Engineer: The target is a DUF2922 domain-containing protein from Chloroflexota, possibly just one domain of it: MLMHDTKLLHVRFNGYSEELALDTLALRPNASDAELRVALAKHYDCAVEALDDYVVVREPQAIIIRPVAFYG

Our starting antibody Fv has a heavy chain (HC) and a light chain (LC), each numbered sequentially: VH: EVQLVESGGGLVQPGRSLRLSCTTSGFKFSKSIISWFRQAPGKGLEWVGFIRSKFRGYTAEYAAFVKGRFTISRDDSRSIAYLQMTSLKPEDTAVYYCSRIDKEERAFKYWGQGTLVTVSS VL: DILMTQTPLSLSVTPGQPASISCKSSQSLLDEFGFNLLYWYLQKPGQSPQLLIYEASNRASGVPERFSGSGSGTDFTLKIRRVEAEDVGVYYCMQEYEMPPTFGQGTKVEIK

Where is the site?

Analyst: It spans strands bearing R12, V55, V57, I64 and R66, an acidic stretch from E49 to D53, and the tail around F70 and Y71. Residues without HC or LC are the target's. All structures and binding effects here are predicted, and none is measured.

Engineer: What does the first trial, HC K103W + LC Y97F + LC M99Y, do?

Analyst: It ranks lower than the start. Originally, HC K103 in CDR-H3 hydrogen-bonds to the D52 backbone, LC M99 rests on F70, and LC Y97 has no stable contact. The variant cannot be placed reliably, so the cause is unclear.

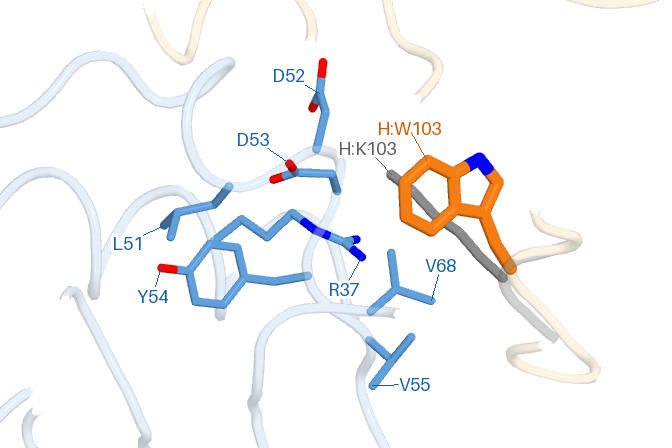
HC K103W near D52 and V55, with old side chains gray, new ones orange and target residues blue. In every panel, a dashed line is a polar contact in that particular model; only those that persist from model to model count as bonds in the text.

Engineer: And LC Y97F alone?

Analyst: It ranks higher and becomes the working design. Neither ring at this CDR-L3 position holds a steady contact. Elsewhere, LC D31 gains a hydrogen bond to Y71 and HC R56 reaches A50, so removing the hydroxyl may help indirectly.

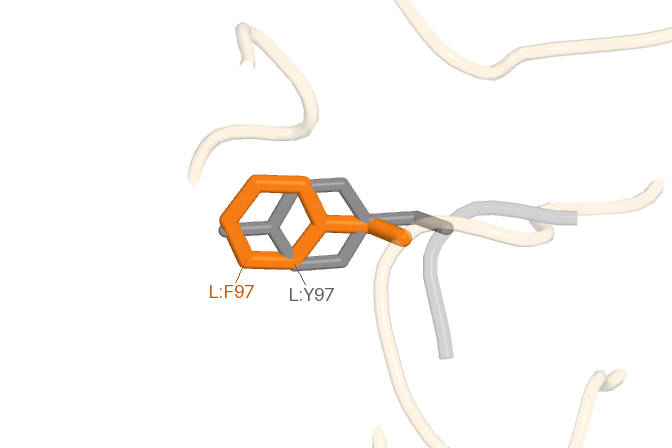
LC Y97F, with no target residue close enough to draw.

Engineer: What about HC I101L + HC R106W + LC E55R?

Analyst: Predicted affinity falls sharply. HC I101 and HC R106 lie against the target's valines, and LC E55 forms a salt bridge with R66. Reversing that charge could cause repulsion, but no dependable pose emerges to check.

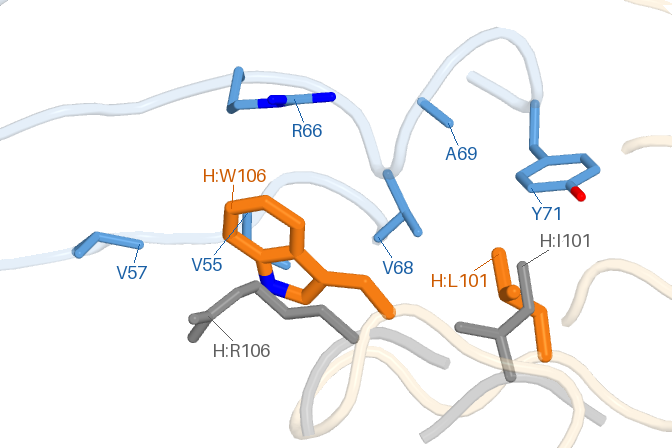
HC R106W and HC I101L near V55, V57 and V68.

Engineer: How does HC K31N + HC F55K + HC D102I fare?

Analyst: It is far inferior by the score, with an uncertain pose. The replacements remove the CDR-H1 salt bridge from HC K31 to D52 and the CDR-H2 ring lying against E49, either of which may matter. HC D102 only grazes V68 beforehand.

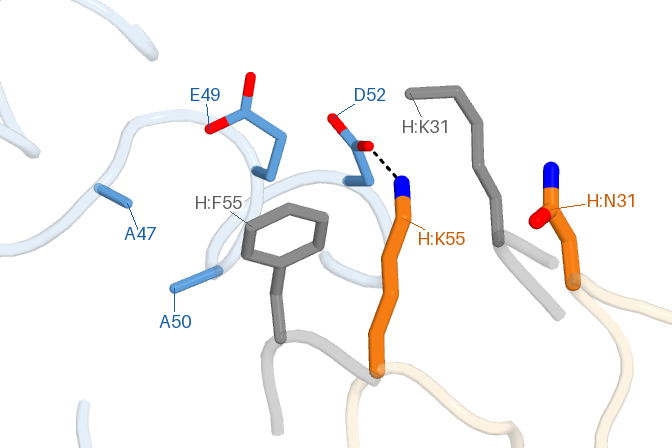
HC F55K and HC K31N near E49 and D52.

Engineer: Suppose the only replacement is HC K103L?

Analyst: That is predicted to be strongly deleterious. Leucine touches D53, V55 and V68, but cannot make lysine's hydrogen bonds to the D52 and Y54 backbone. The bond from LC D31 to Y71 also disappears. In this setting, those bonds seem to outweigh lysine's awkward proximity to the positive R37.

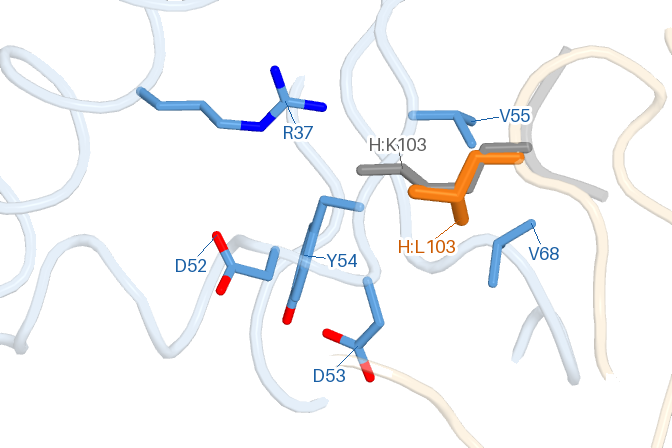
HC K103L among R37, D52, Y54 and V55.

Engineer: And HC D102N + HC K103L + LC E96L?

Analyst: It ranks far lower than the working design. HC D102 and LC E96 only brush V68 and A69, respectively, before the change. Losing the lysine's bonds may contribute, though the new pose is too uncertain to tell.

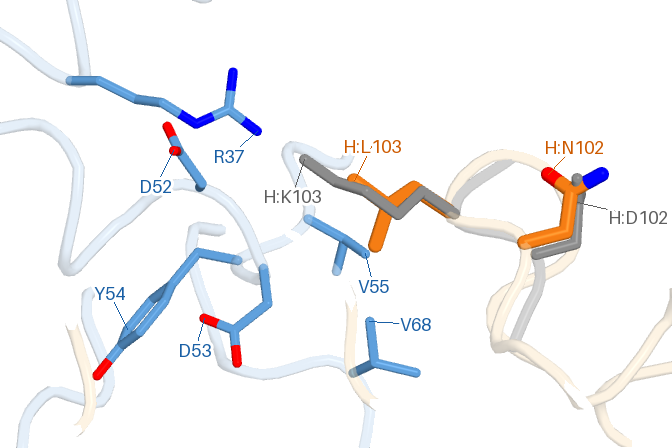
HC K103L and HC D102N near D52, V55 and V68.

Engineer: What comes of HC F50M + HC D102N + LC L37Y?

Analyst: Predicted affinity rises, and all three enter the working design. In CDR-L1, LC L37 touches Y71, whereas tyrosine hydrogen-bonds to R12 and R66 and lies against A69 and F70. HC position 50 trades F70 for Y71, and HC N102 has no lasting contact.

The pose shifts too: LC D31 pairs with R12, HC R52 bonds to the G72 backbone, and HC K103 loses its Y54 bond. Tyrosine's ring and hydroxyl plausibly suit this mixed polar and greasy patch, but its contribution is not isolated.

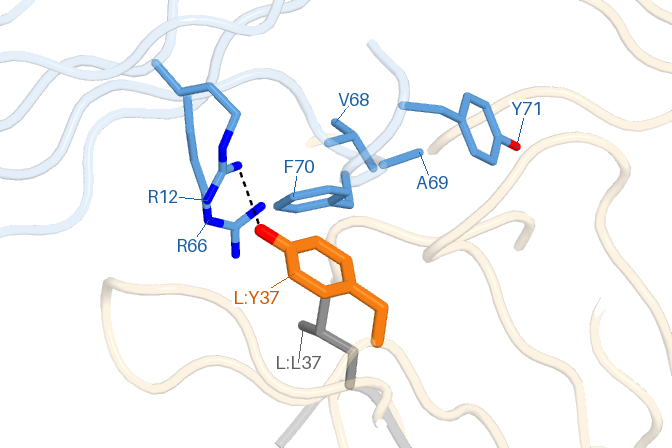
LC L37Y among R12, R66, A69 and F70.

Engineer: What does LC F33L do?

Analyst: The design ranks much lower. This CDR-L1 phenylalanine covers H10, V11, R12, I64 and R66, while leucine keeps only the arginines. The bond from LC Y37 to R66 also goes. A broad, flat ring apparently spans these strands better.

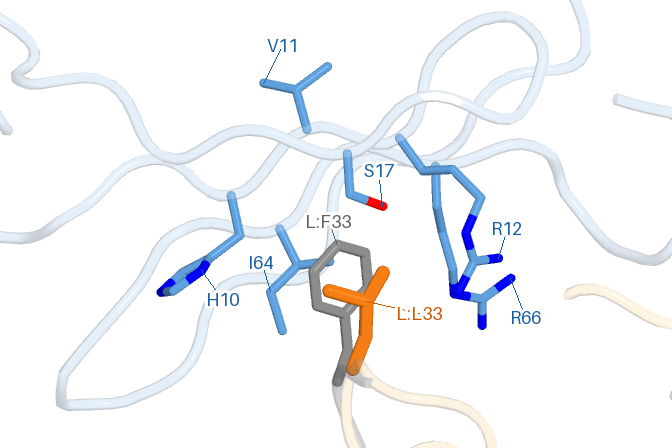
LC F33L against H10, V11, R12, I64 and R66.

Engineer: And a larger ring nearby, LC F35W?

Analyst: It is greatly inferior by the score. Phenylalanine fits against V57, I64 and R66. Tryptophan yields no trustworthy pose, perhaps because it is too bulky for that space.

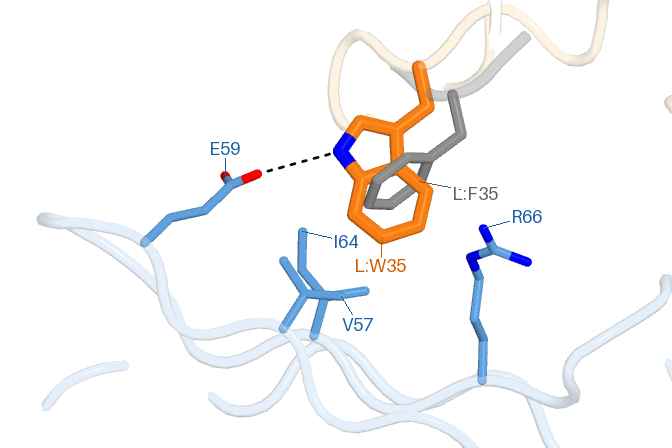
LC F35W beside V57, I64 and R66.

Engineer: How about HC K103L + HC A107G + LC E96L?

Analyst: The set is predicted to be beneficial and joins the working design. LC L96 keeps the A69 contact and the backbone hydrogen bond with F70, and adds nonpolar packing on Y71. HC L103 meets D53, while HC position 107 skims V68 as before.

Engineer: Why does HC K103L fare differently here?

Analyst: By now the lysine only grazes D52 and V55, so it probably has less to lose. Its companion replacements could also offset a cost.

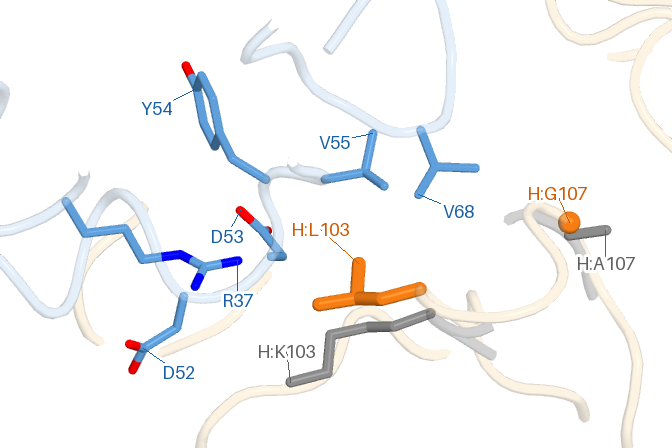
HC K103L and HC A107G near D53, V55 and V68.

Engineer: What happens with HC R106P + LC Y37L + LC F97L?

Analyst: Predicted affinity drops steeply. LC L37 retains only A69 and loses both hydrogen bonds to the arginines. LC position 97, which now rests on F70, gives up that contact, and HC P106 loses V68. Several supports go together, so none takes sole blame.

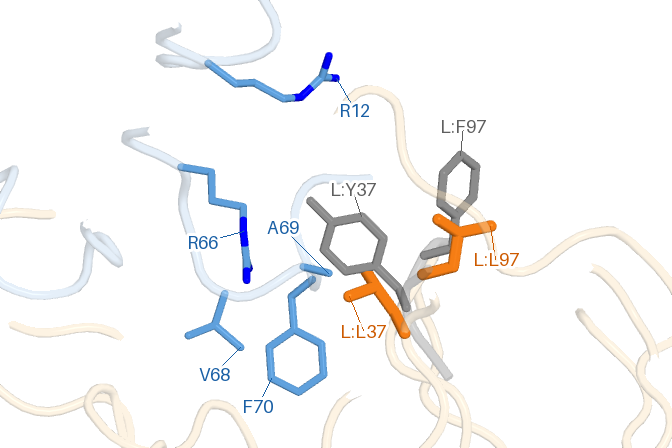
LC Y37L and LC F97L near R12, R66, A69 and F70.

Engineer: And HC I33Q + LC Y37S + LC F97Y?

Analyst: It ranks far lower, and its placement is unreliable. Serine keeps a hydroxyl but is probably too short to reach the arginines as LC Y37 does. The contacts of HC I33 with D53 and LC F97 with F70 may also suffer.

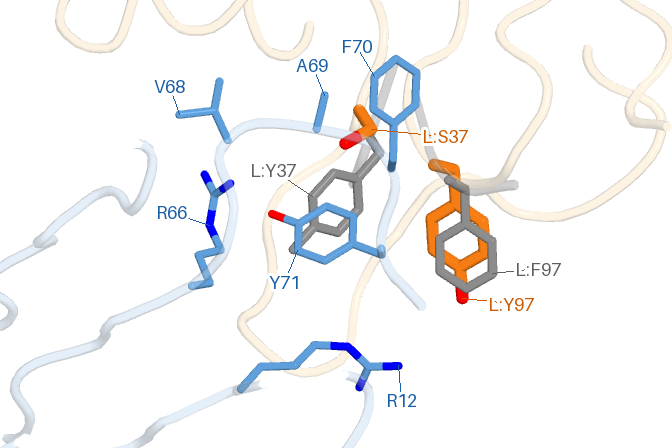
LC Y37S and LC F97Y near R12, R66 and F70.

Engineer: What about HC K31N + HC R52Q + HC F55D?

Analyst: This trial is inferior by the score. HC N31 still touches D52 but forms no salt bridge, and HC Q52 loses the G72 bond. HC D55 keeps E49 but loses A47 and A50. Removing positive charge and adding negative charge probably suits this acidic stretch poorly.

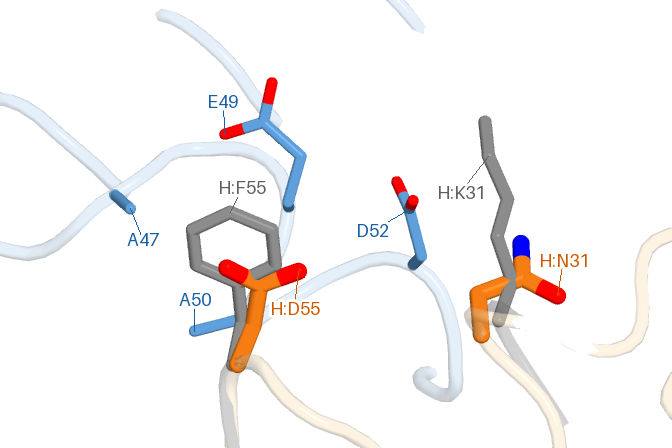
HC F55D and HC K31N near A47, E49, A50 and D52.

Engineer: How does HC I33L + LC Y37M + LC P101L do?

Analyst: It is predicted to be highly deleterious. HC L33 loses D53, and LC position 101 moves from Y71 to F70. LC M37 only skims the tail and R66, without tyrosine's hydrogen bonds, which again suggests that nonpolar bulk is insufficient there.

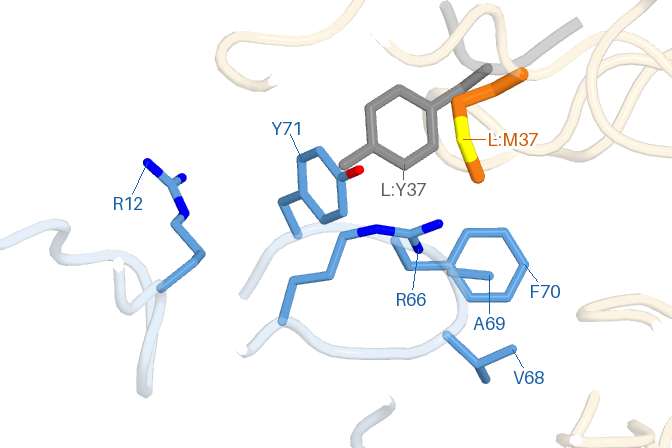
LC Y37M near R12, R66, A69 and F70.

Engineer: And HC R52V + HC F55L + LC E32Q?

Analyst: Predicted affinity falls a long way. HC V52 cannot bond to G72, and HC L55 holds only E49. LC Q32 keeps the S17 hydrogen bond and gains one to Y71, but both LC positions 31 and 32 lose their salt bridges with R12. The new contacts seemingly fail to compensate.

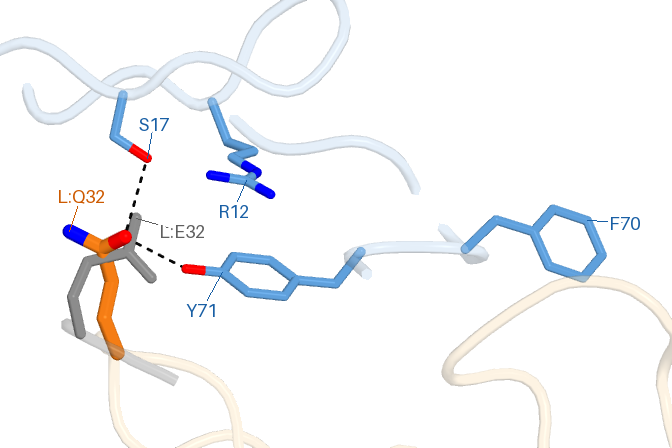
LC E32Q near R12, S17 and Y71.

Engineer: What does HC F55P + LC D31F + LC F33P give?

Analyst: A design that ranks much lower. LC F31 touches R12, R66 and Y71 but gives up the R12 salt bridge, and the one from LC E32 goes too. LC P33 keeps only I64, and HC P55 only E49. The prolines shed ring contacts and may also distort their loops.

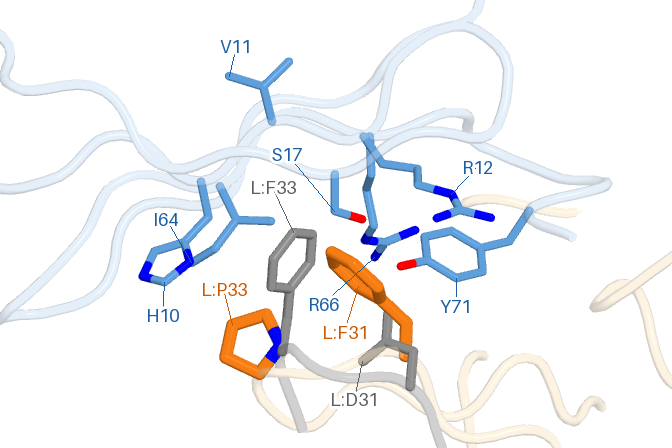
LC D31F and LC F33P near H10, R12, I64 and Y71.

Engineer: Which design is best overall?

Analyst: The one carrying HC F50M + HC D102N + HC K103L + HC A107G + LC L37Y + LC E96L + LC Y97F. It ranks far higher than the start, with a confidently predicted interface: VH: EVQLVESGGGLVQPGRSLRLSCTTSGFKFSKSIISWFRQAPGKGLEWVGMIRSKFRGYTAEYAAFVKGRFTISRDDSRSIAYLQMTSLKPEDTAVYYCSRINLEERGFKYWGQGTLVTVSS VL: DILMTQTPLSLSVTPGQPASISCKSSQSLLDEFGFNYLYWYLQKPGQSPQLLIYEASNRASGVPERFSGSGSGTDFTLKIRRVEAEDVGVYYCMQLFEMPPTFGQGTKVEIK

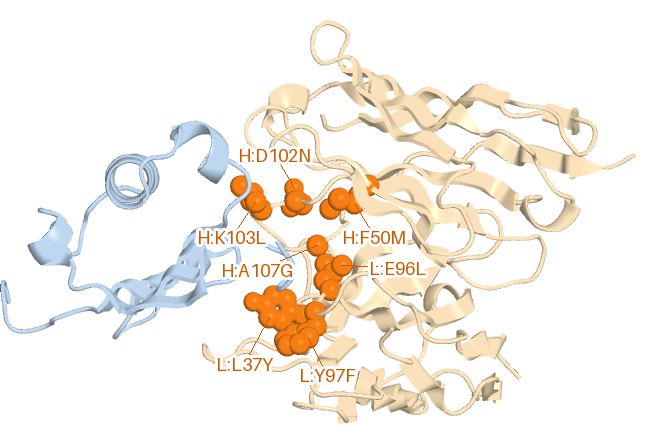
The final complex, with the target pale blue, the binder pale orange and changed side chains as orange spheres.

Engineer: So what does this target want from a binder?

Analyst: The predictions favor phenylalanine at LC 33 and LC 35 across the strands, as single replacements show most directly. They also favor phenylalanine at LC 97, which ends up against F70.

The remaining evidence comes from grouped replacements. It points to tyrosine at LC 37 bridging R12 and R66, acids at LC 31, LC 32 and LC 55 facing those arginines, and leucine at LC 96 against Y71. The acidic stretch appears to suit HC K31, the ring of HC F55 and the untested HC R56, while HC R52 holds the G72 backbone.

Avoid shrinking LC F33, enlarging LC F35, or removing those charge pairs. Treat HC 103 as dependent on its setting: leucine appears in a favored design only once lysine's backbone bonds have faded.